# Tuning a minibinder against a Treponema RelE/StbE toxin

The target is a RelE/StbE family addiction module toxin from Treponema. Its binding site is mostly helical, with a hydrophobic patch bordered by charged side chains.

Target sequence: MAYKVRIADTAKANLDEIIRYIAEKLSNSKAAVSLLADFEKCKNNLKDLPYMYPLCNDTRLQKKGYRRFLFYKNYVALYSINDKGKIVNILHIFYAECDYAKSV

Starting binder, 89 residues: MLSEEEVERMMAGEALLLARLIIRPVERFPRENYSEELREVLRELKEEVEDYKERLGPEEADWDEARKYFNLLVEIFNKVDELIEKAKQ

Predicted structure:
């Protein structure tokens, strides 16, 4: 019944980059942990409720069925659903003010 | 004591990122200022990382199991952060 939630290599790299920036450049490990915890919480919801978050606003991504969730203030995680396989793939993670539609 | 290099060899995913966030402030804090309680929490961290390596390894295996270790590491982070702040005062 529950979906398996996986993180694509691109999303892992995005998350690592964000965490390094906050922890190292901003010297704020506590904020970095809070961001990770909020990401994990939102991601865990996808196990039972893969469709709870809206489709992407970008028409091209929306036609592909890509969805997104917001976490820790202004970060966006982009994901797809393989309903037949019961798999959610988290594809990219961006800061929301970035035009991430051009990068995917 | 556990190092960033060791955890990079032993863990993956979100758990790796969190373990690194725990270790860096500990490495910067003088060992002579470690309280006994901090030393105990660091032993607990080492045990959890070794258990993670044994069960999951550097390749992500079971998502649910990795989540269990992530939650434990959040608790350890909070304890370490508290104990370092207390020792500075």
């Amino acid at each position: 019944m529950a979906y398996k939630v996986r993180i694509a290599d691109t999303a892992k790299a995005n998350l690592d980059e964000i965490i390094r920036y906050i922890a190292e450049k901003l010297s704020n490990s506590k904020a970095a942990v809070s961001l990770l915890a909020d990401f994990e919480k939102c991601k865990n919801n996808l196990k039972d409720l893969p469709y709870m978050y809206p489709l992407c606003n970008d028409t091209r991504l929306q036609k592909k069925g890509y969805r997104r969730f917001l976490f820790y203030k202004n970060y966006v995680a982009l994901y797809s659903i393989n309903d037949k396989g019961k798999i959610v793939n988290i594809l990219h993670i961006f800061y929301a003010e970035c035009d991430y539609a051009k990068s995917v | 004591m556990l190092s960033e290099e060791e955890v990079e060899r032993m863990m993956a995913g979100e758990a790796l990122l969190l373990a690194r966030l725990i270790i860096r402030p500990v490495e910067r804090f003088p060992r002579e200022n470690y309280s006994e309680e901090l030393r105990e929490v660091l032993r607990e961290l080492k045990e959890e990382v070794e258990d993670y390596k044994e069960r999951l390894g550097p390749e992500e295996a079971d998502w649910d199991e990795a989540r269990k270790y992530f939650n434990l590491l959040v608790e350890i982070f909070n304890k370490v952060d508290e104990l370092i702040e207390k020792a500075k005062q």

The binder meets the site mainly through its helices 2 and 4. Each mutant is compared with the parent, the best design so far, and every mutation is in the binder. All structures and binding outcomes here come from computation, and none has been measured.

## W63D

Problem: If the W63D mutant were built, would it bind better than the parent?

Solution: Most likely, yes, by prediction. In helix 4, binder W63 rests against target I7 and K43, whereas aspartate meets target K47. A small acid may suit these lysine-rich surroundings better than a bulky ring. Binder E14 also gains contact with target L36 and E40. W63D is carried forward.

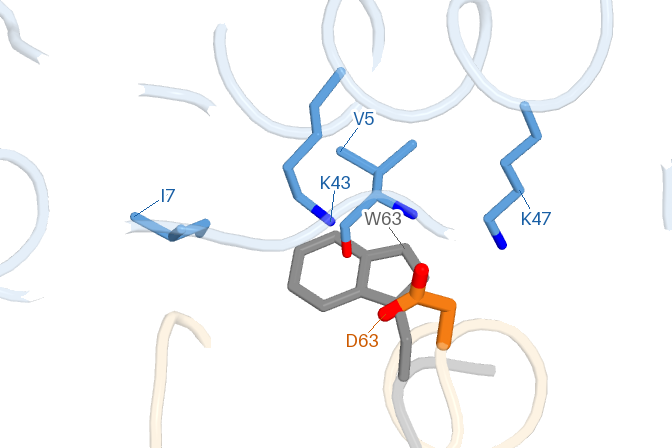
W63D beside target V5, I7, K43 and K47, with the old side chain gray, the new one orange and target residues blue. Each close-up shows one of several predicted models, with close polar atoms joined by dashes; only those that persist from model to model count as bonds in the text.

## F70N

Problem: Say we introduce F70N. Gain, loss, or no real change in binding?

Solution: A large predicted loss. Binder F70, in helix 4, lies across target L36, A37 and E40, and the mutant cannot be placed reliably. A small polar amide probably cannot replace the ring's hydrophobic cover. The parent stays.

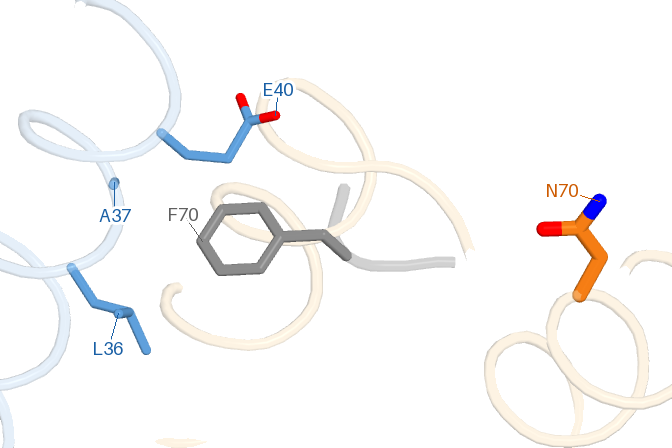
F70N overlaid on the parent's pose, with target L36, A37 and E40.

## E14K

Problem: What does E14K do to affinity?

Solution: It is predicted to lower it sharply. Binder E14, in helix 2, touches target L36, F39 and E40 and forms a salt bridge with target K43. Lysine yields no convincing complex, perhaps because that attraction becomes repulsion. The mutation is dropped.

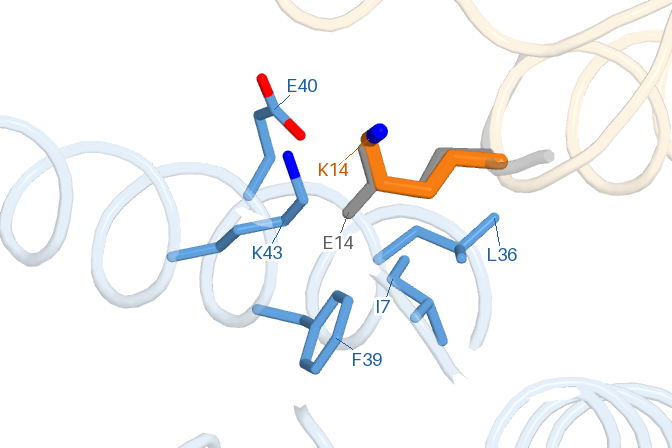
E14K with target I7, L36, F39, E40 and K43.

## E14K and D63L

Problem: Does pairing E14K with D63L favor binding or disfavor it?

Solution: It strongly disfavors predicted binding, and the parent stands. Besides reversing the charge near target K43, the pair removes the acid beside target K47. No dependable pose emerges, so leucine offers no evident rescue of E14K.

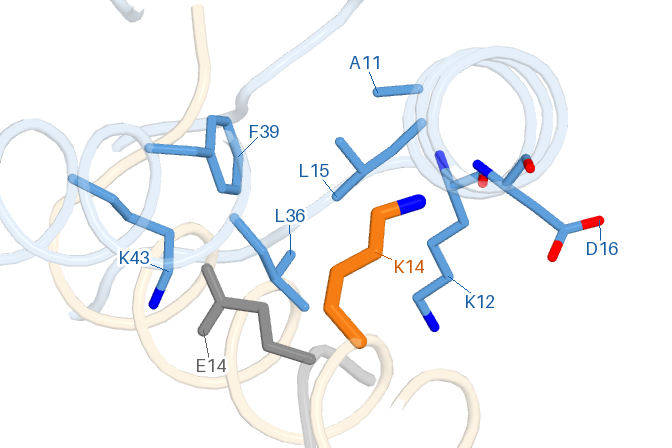
E14K overlaid on the parent's pose, with target residues including L36, F39 and K43.

## L17F and D63Y

Problem: How should the mutant with L17F and D63Y rank against the parent?

Solution: Far below it in predicted binding. Binder L17, in helix 2, nestles against target L15, D16 and L36, but phenylalanine meets target K12 instead. Tyrosine gives up the contact with target K47. The binder shifts, bringing its V7, M10 and M11 to target K4 and R6 while its E14 loses its packing. Either ring could be responsible, and neither is kept.

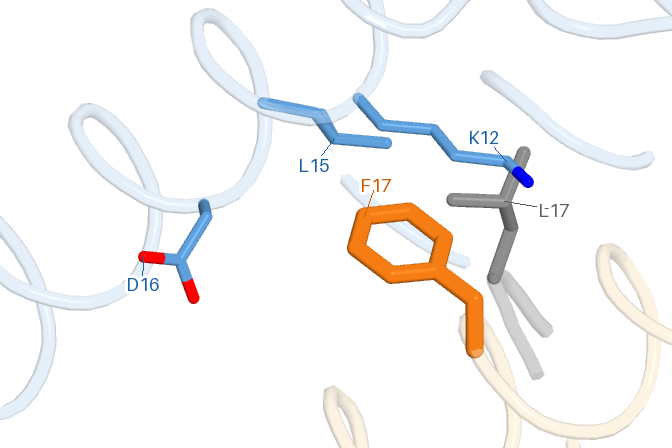
L17F with target K12, L15 and D16, the parent overlaid on the mutant's pose.

## R67H and D81Q

Problem: Is the mutant with R67H and D81Q an upgrade or a downgrade?

Solution: Neither; the prediction is a sideways move. At binder position 67, in helix 4, histidine still touches target E40 and N44, with a hydrogen bond replacing the salt bridge to E40. D81Q removes a bridge to target K30, while binder D63 gains a hydrogen bond to the backbone of target V5. These changes may offset each other. The parent is retained.

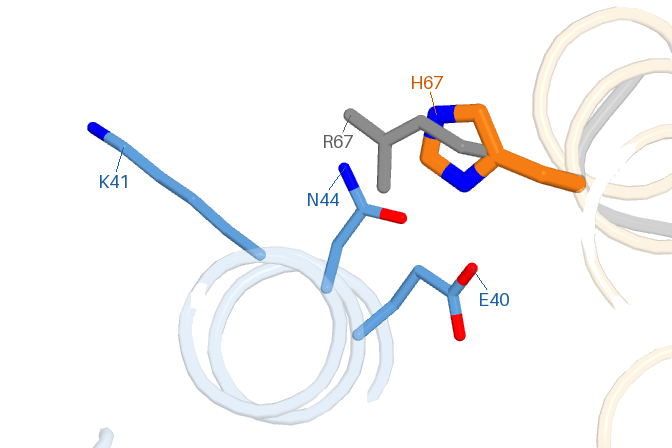
R67H with target E40, K41 and N44.

## L17V and L18E

Problem: Would a mutant built with L17V and L18E beat the parent?

Solution: Probably not; it is expected to fall far short. In the parent, these helix 2 leucines cover target L15, D16, V33 and L36. The mutant finds no reliable pose and is set aside. Shortening one side chain may leave a gap, and the other change may bury a charge against target V33.

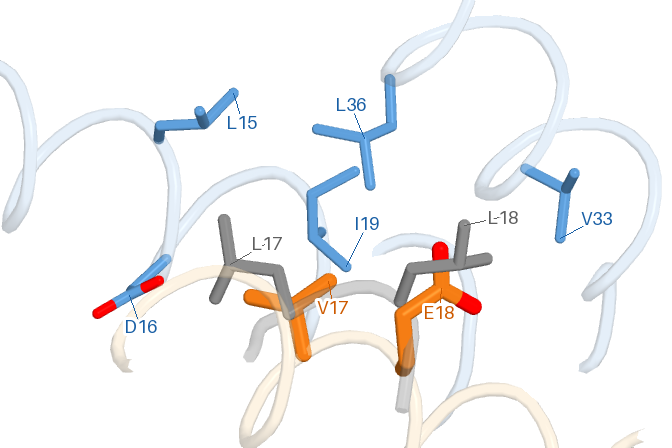
L17V and L18E with target L15, D16, I19, V33 and L36.

## E14P and F77W

Problem: Suppose we make E14P and F77W together. Gain, loss, or no real change?

Solution: A predicted gain. Proline sits against target I7, F39 and E40, giving up the bridge to target K43 but also removing an acid from beside E40. In helix 4, tryptophan covers target S29, K30 and V33 as phenylalanine did, while binder R67 loses its packing against target E40. Less repulsion, a broader ring or both could explain the result. Both mutations are carried forward.

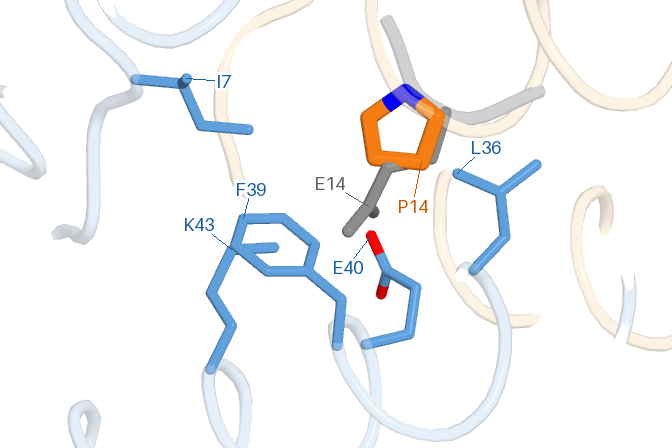
E14P with target I7, L36, F39, E40 and K43.

## R20L, R28I and D62Q

Problem: What do R20L, R28I and D62Q do to affinity?

Solution: They greatly lower the modelled affinity. In helix 2, binder R20 and R28 form salt bridges with target D16 and E24 respectively, and binder D62, in a loop, touches target V5. The mutant has no trustworthy pose, plausibly because hydrophobic side chains cannot pair with those acids, though no mutation is tested alone. The parent stays.

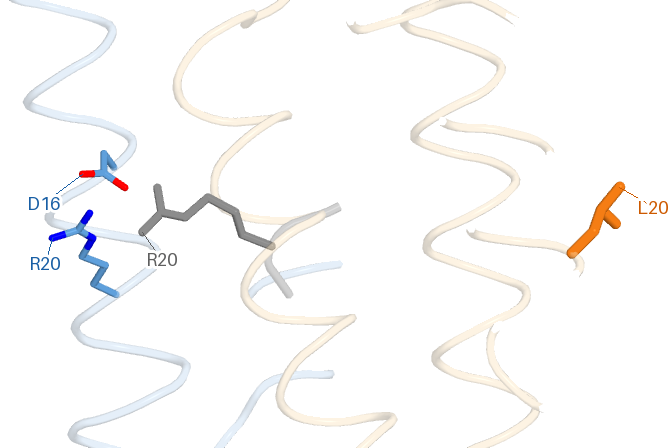
Binder R20L overlaid on the parent's pose, with target D16 and R20.

## L16K, L18V and R67Q

Problem: Do L16K, L18V and R67Q favor binding or disfavor it?

Solution: They favor it, as computed. Binder L16, in helix 2, has no lasting target contact, whereas lysine forms a salt bridge with target D16. L18V trades contact with target V33 for a graze of target L36. Glutamine stays against target N44 and hydrogen-bonds to target K47. Elsewhere, binder L17 reaches target I19, and binder E8 pairs with target R20, though it also nears the like charge of target D16. Better polar matching may explain the gain. All three mutations join the parent.

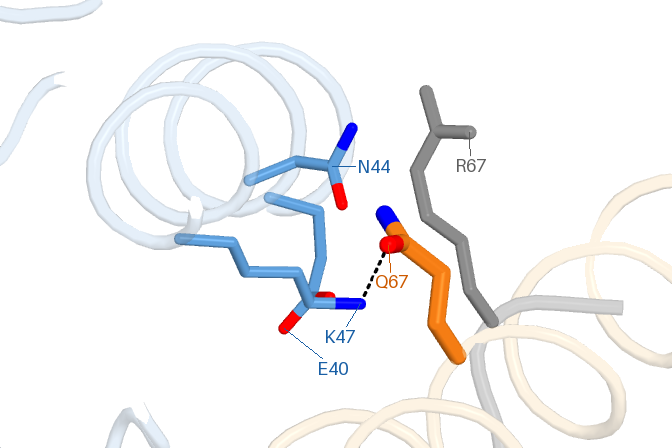
R67Q with target E40, N44 and K47.

## L21I

Problem: Where does the L21I mutant rank against the parent?

Solution: Level with it in predicted binding. At this helix 2 position, isoleucine keeps leucine's contacts with target I19, A32 and V33 and adds target S29, while binder E4 approaches the similarly charged target E24. The patch seems to accept either shape. The parent keeps leucine.

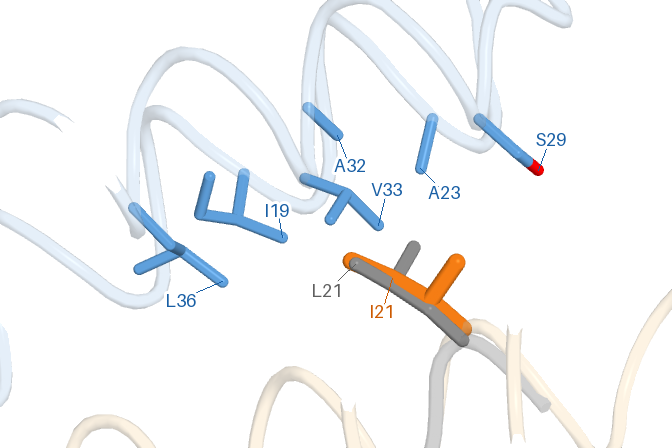
L21I with target I19, A23, S29, A32, V33 and L36.

## P14A, I22V and W77F

Problem: Do P14A, I22V and W77F make an upgrade or a downgrade?

Solution: A steep predicted downgrade, so none is kept. Alanine still touches target E40 but loses target I7 and F39. Binder position 22 makes no steady contact either way, and phenylalanine meets the same residues as tryptophan. Binder K16 and L17 also let go of target D16, and L17 of target I19. The smaller side chains may together loosen the seating of helix 2.

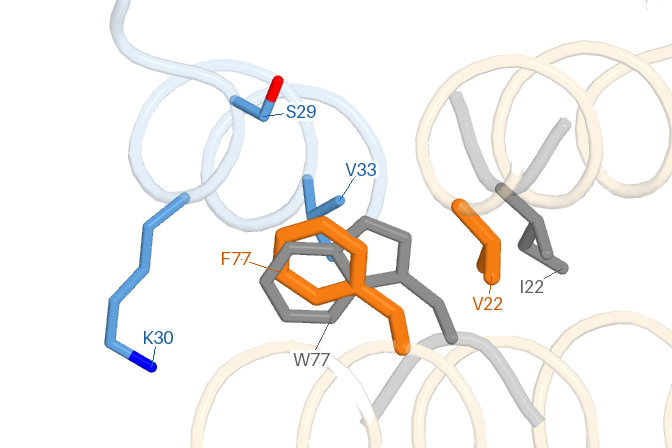
W77F and I22V with target S29, K30 and V33.

## L17R, R20H and R24L

Problem: Would a mutant carrying L17R, R20H and R24L outdo the parent?

Solution: Probably not; its computed binding is far weaker. Binder R17 pairs with target D16 but abandons target L15 and I19. Histidine loses the old bridge to target D16, and leucine loses the one to target E24, only brushing target A23 and S29. Binder P14 also leaves target I7 and F39. The new bridge apparently cannot repay these losses, and the parent stands.

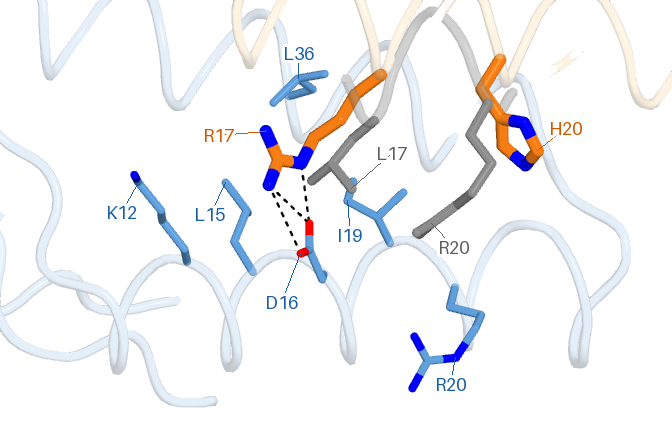
Binder L17R and R20H with target K12, L15, D16, I19, R20 and L36.

## F70W

Problem: Say we put F70W into the binder. Gain, loss, or no real change?

Solution: A heavy loss is predicted. Phenylalanine fits against target L36, A37 and E40, but tryptophan gives no credible complex. Since asparagine also fares badly here, the spot probably needs a hydrophobic side chain of limited size. Binder F70 stays.

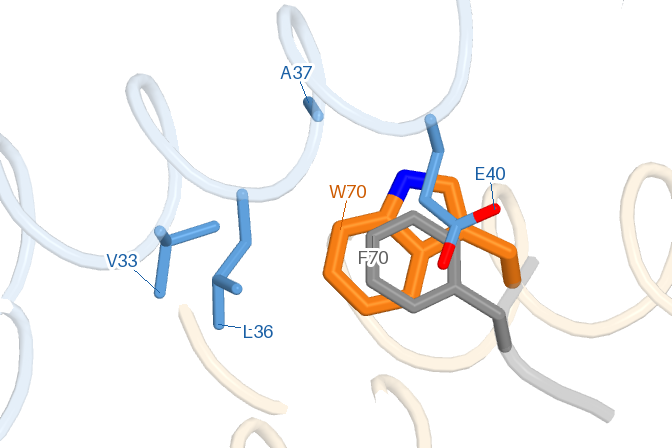
F70W with target V33, L36, A37 and E40.

## P14K and L17F

Problem: How do P14K and L17F affect affinity?

Solution: They are expected to cut it severely. Lysine forms a salt bridge with target E40, but sits near the positive target K43 and loses target I7 and F39. Phenylalanine keeps target L15, D16 and L36 but misses I19, and binder K16 loses its bridge. Repulsion and crowding may both contribute. The parent is unchanged.

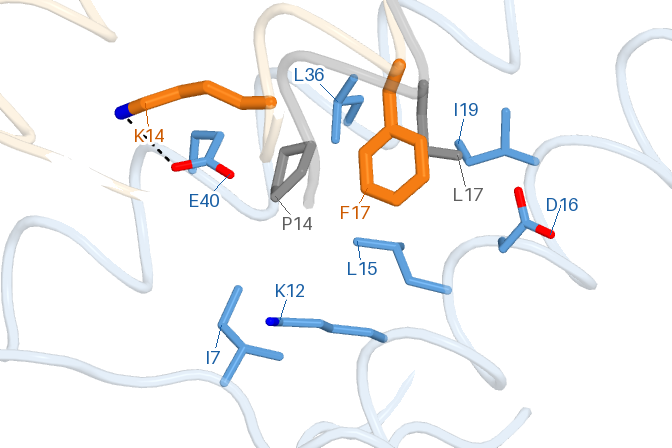
L17F and P14K with target I7, K12, L15, D16, I19, L36 and E40.

## P14W, R24K and W77D

Problem: Is binding favored or disfavored by P14W, R24K and W77D?

Solution: Strongly disfavored, by prediction, and the mutant is dropped. Without a reliable pose, only the old contacts offer clues. Tryptophan may crowd target I7 and F39, and aspartate would remove the aromatic cover from target V33. Lysine preserves the charge that pairs with target E24, making it chemically the mildest change.

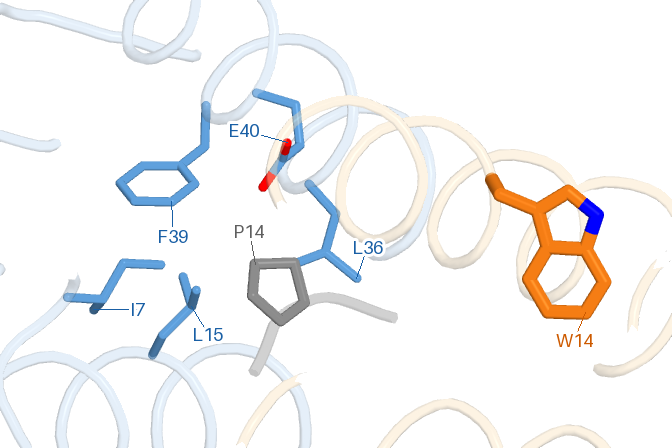
P14W overlaid on the parent's pose, with target I7, L15, L36, F39 and E40.

## What this target wants from a binder

The best design carries E14P, L16K, L18V, W63D, R67Q and F77W. It is predicted to bind far better than the start, with a confidently modelled interface.

Final sequence: MLSEEEVERMMAGPAKLVARLIIRPVERFPRENYSEELREVLRELKEEVEDYKERLGPEEADDDEAQKYFNLLVEIWNKVDELIEKAKQ

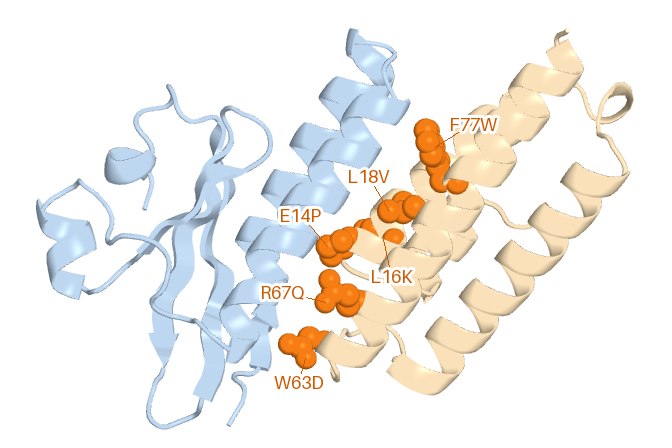
The final complex, with the target pale blue, the binder pale orange and side chains that differ from the start as orange spheres.

The predictions favor a closely fitted hydrophobic center. Binder L17 covers target L15, I19 and L36, leucine or isoleucine at binder position 21 covers target I19, A32 and V33, and binder F70 lies on target L36 and A37. A compact P14 by target I7 and F39 and a broad W77 over target V33 are favored as a pair on the binder.

Around this center, they favor matched charges and hydrogen bonds: basic binder residues at 16, 20, 24 and 28 facing target D16 and E24, and acidic or neutral polar ones at 63, 64 and 67 near target K47.

On the binder, they disfavor lysine at 14 and either asparagine or tryptophan at 70. Replacing L17, stripping the helix 2 arginines of their charge or putting an acid at 77 also looks risky, although each of these appears only alongside other mutations.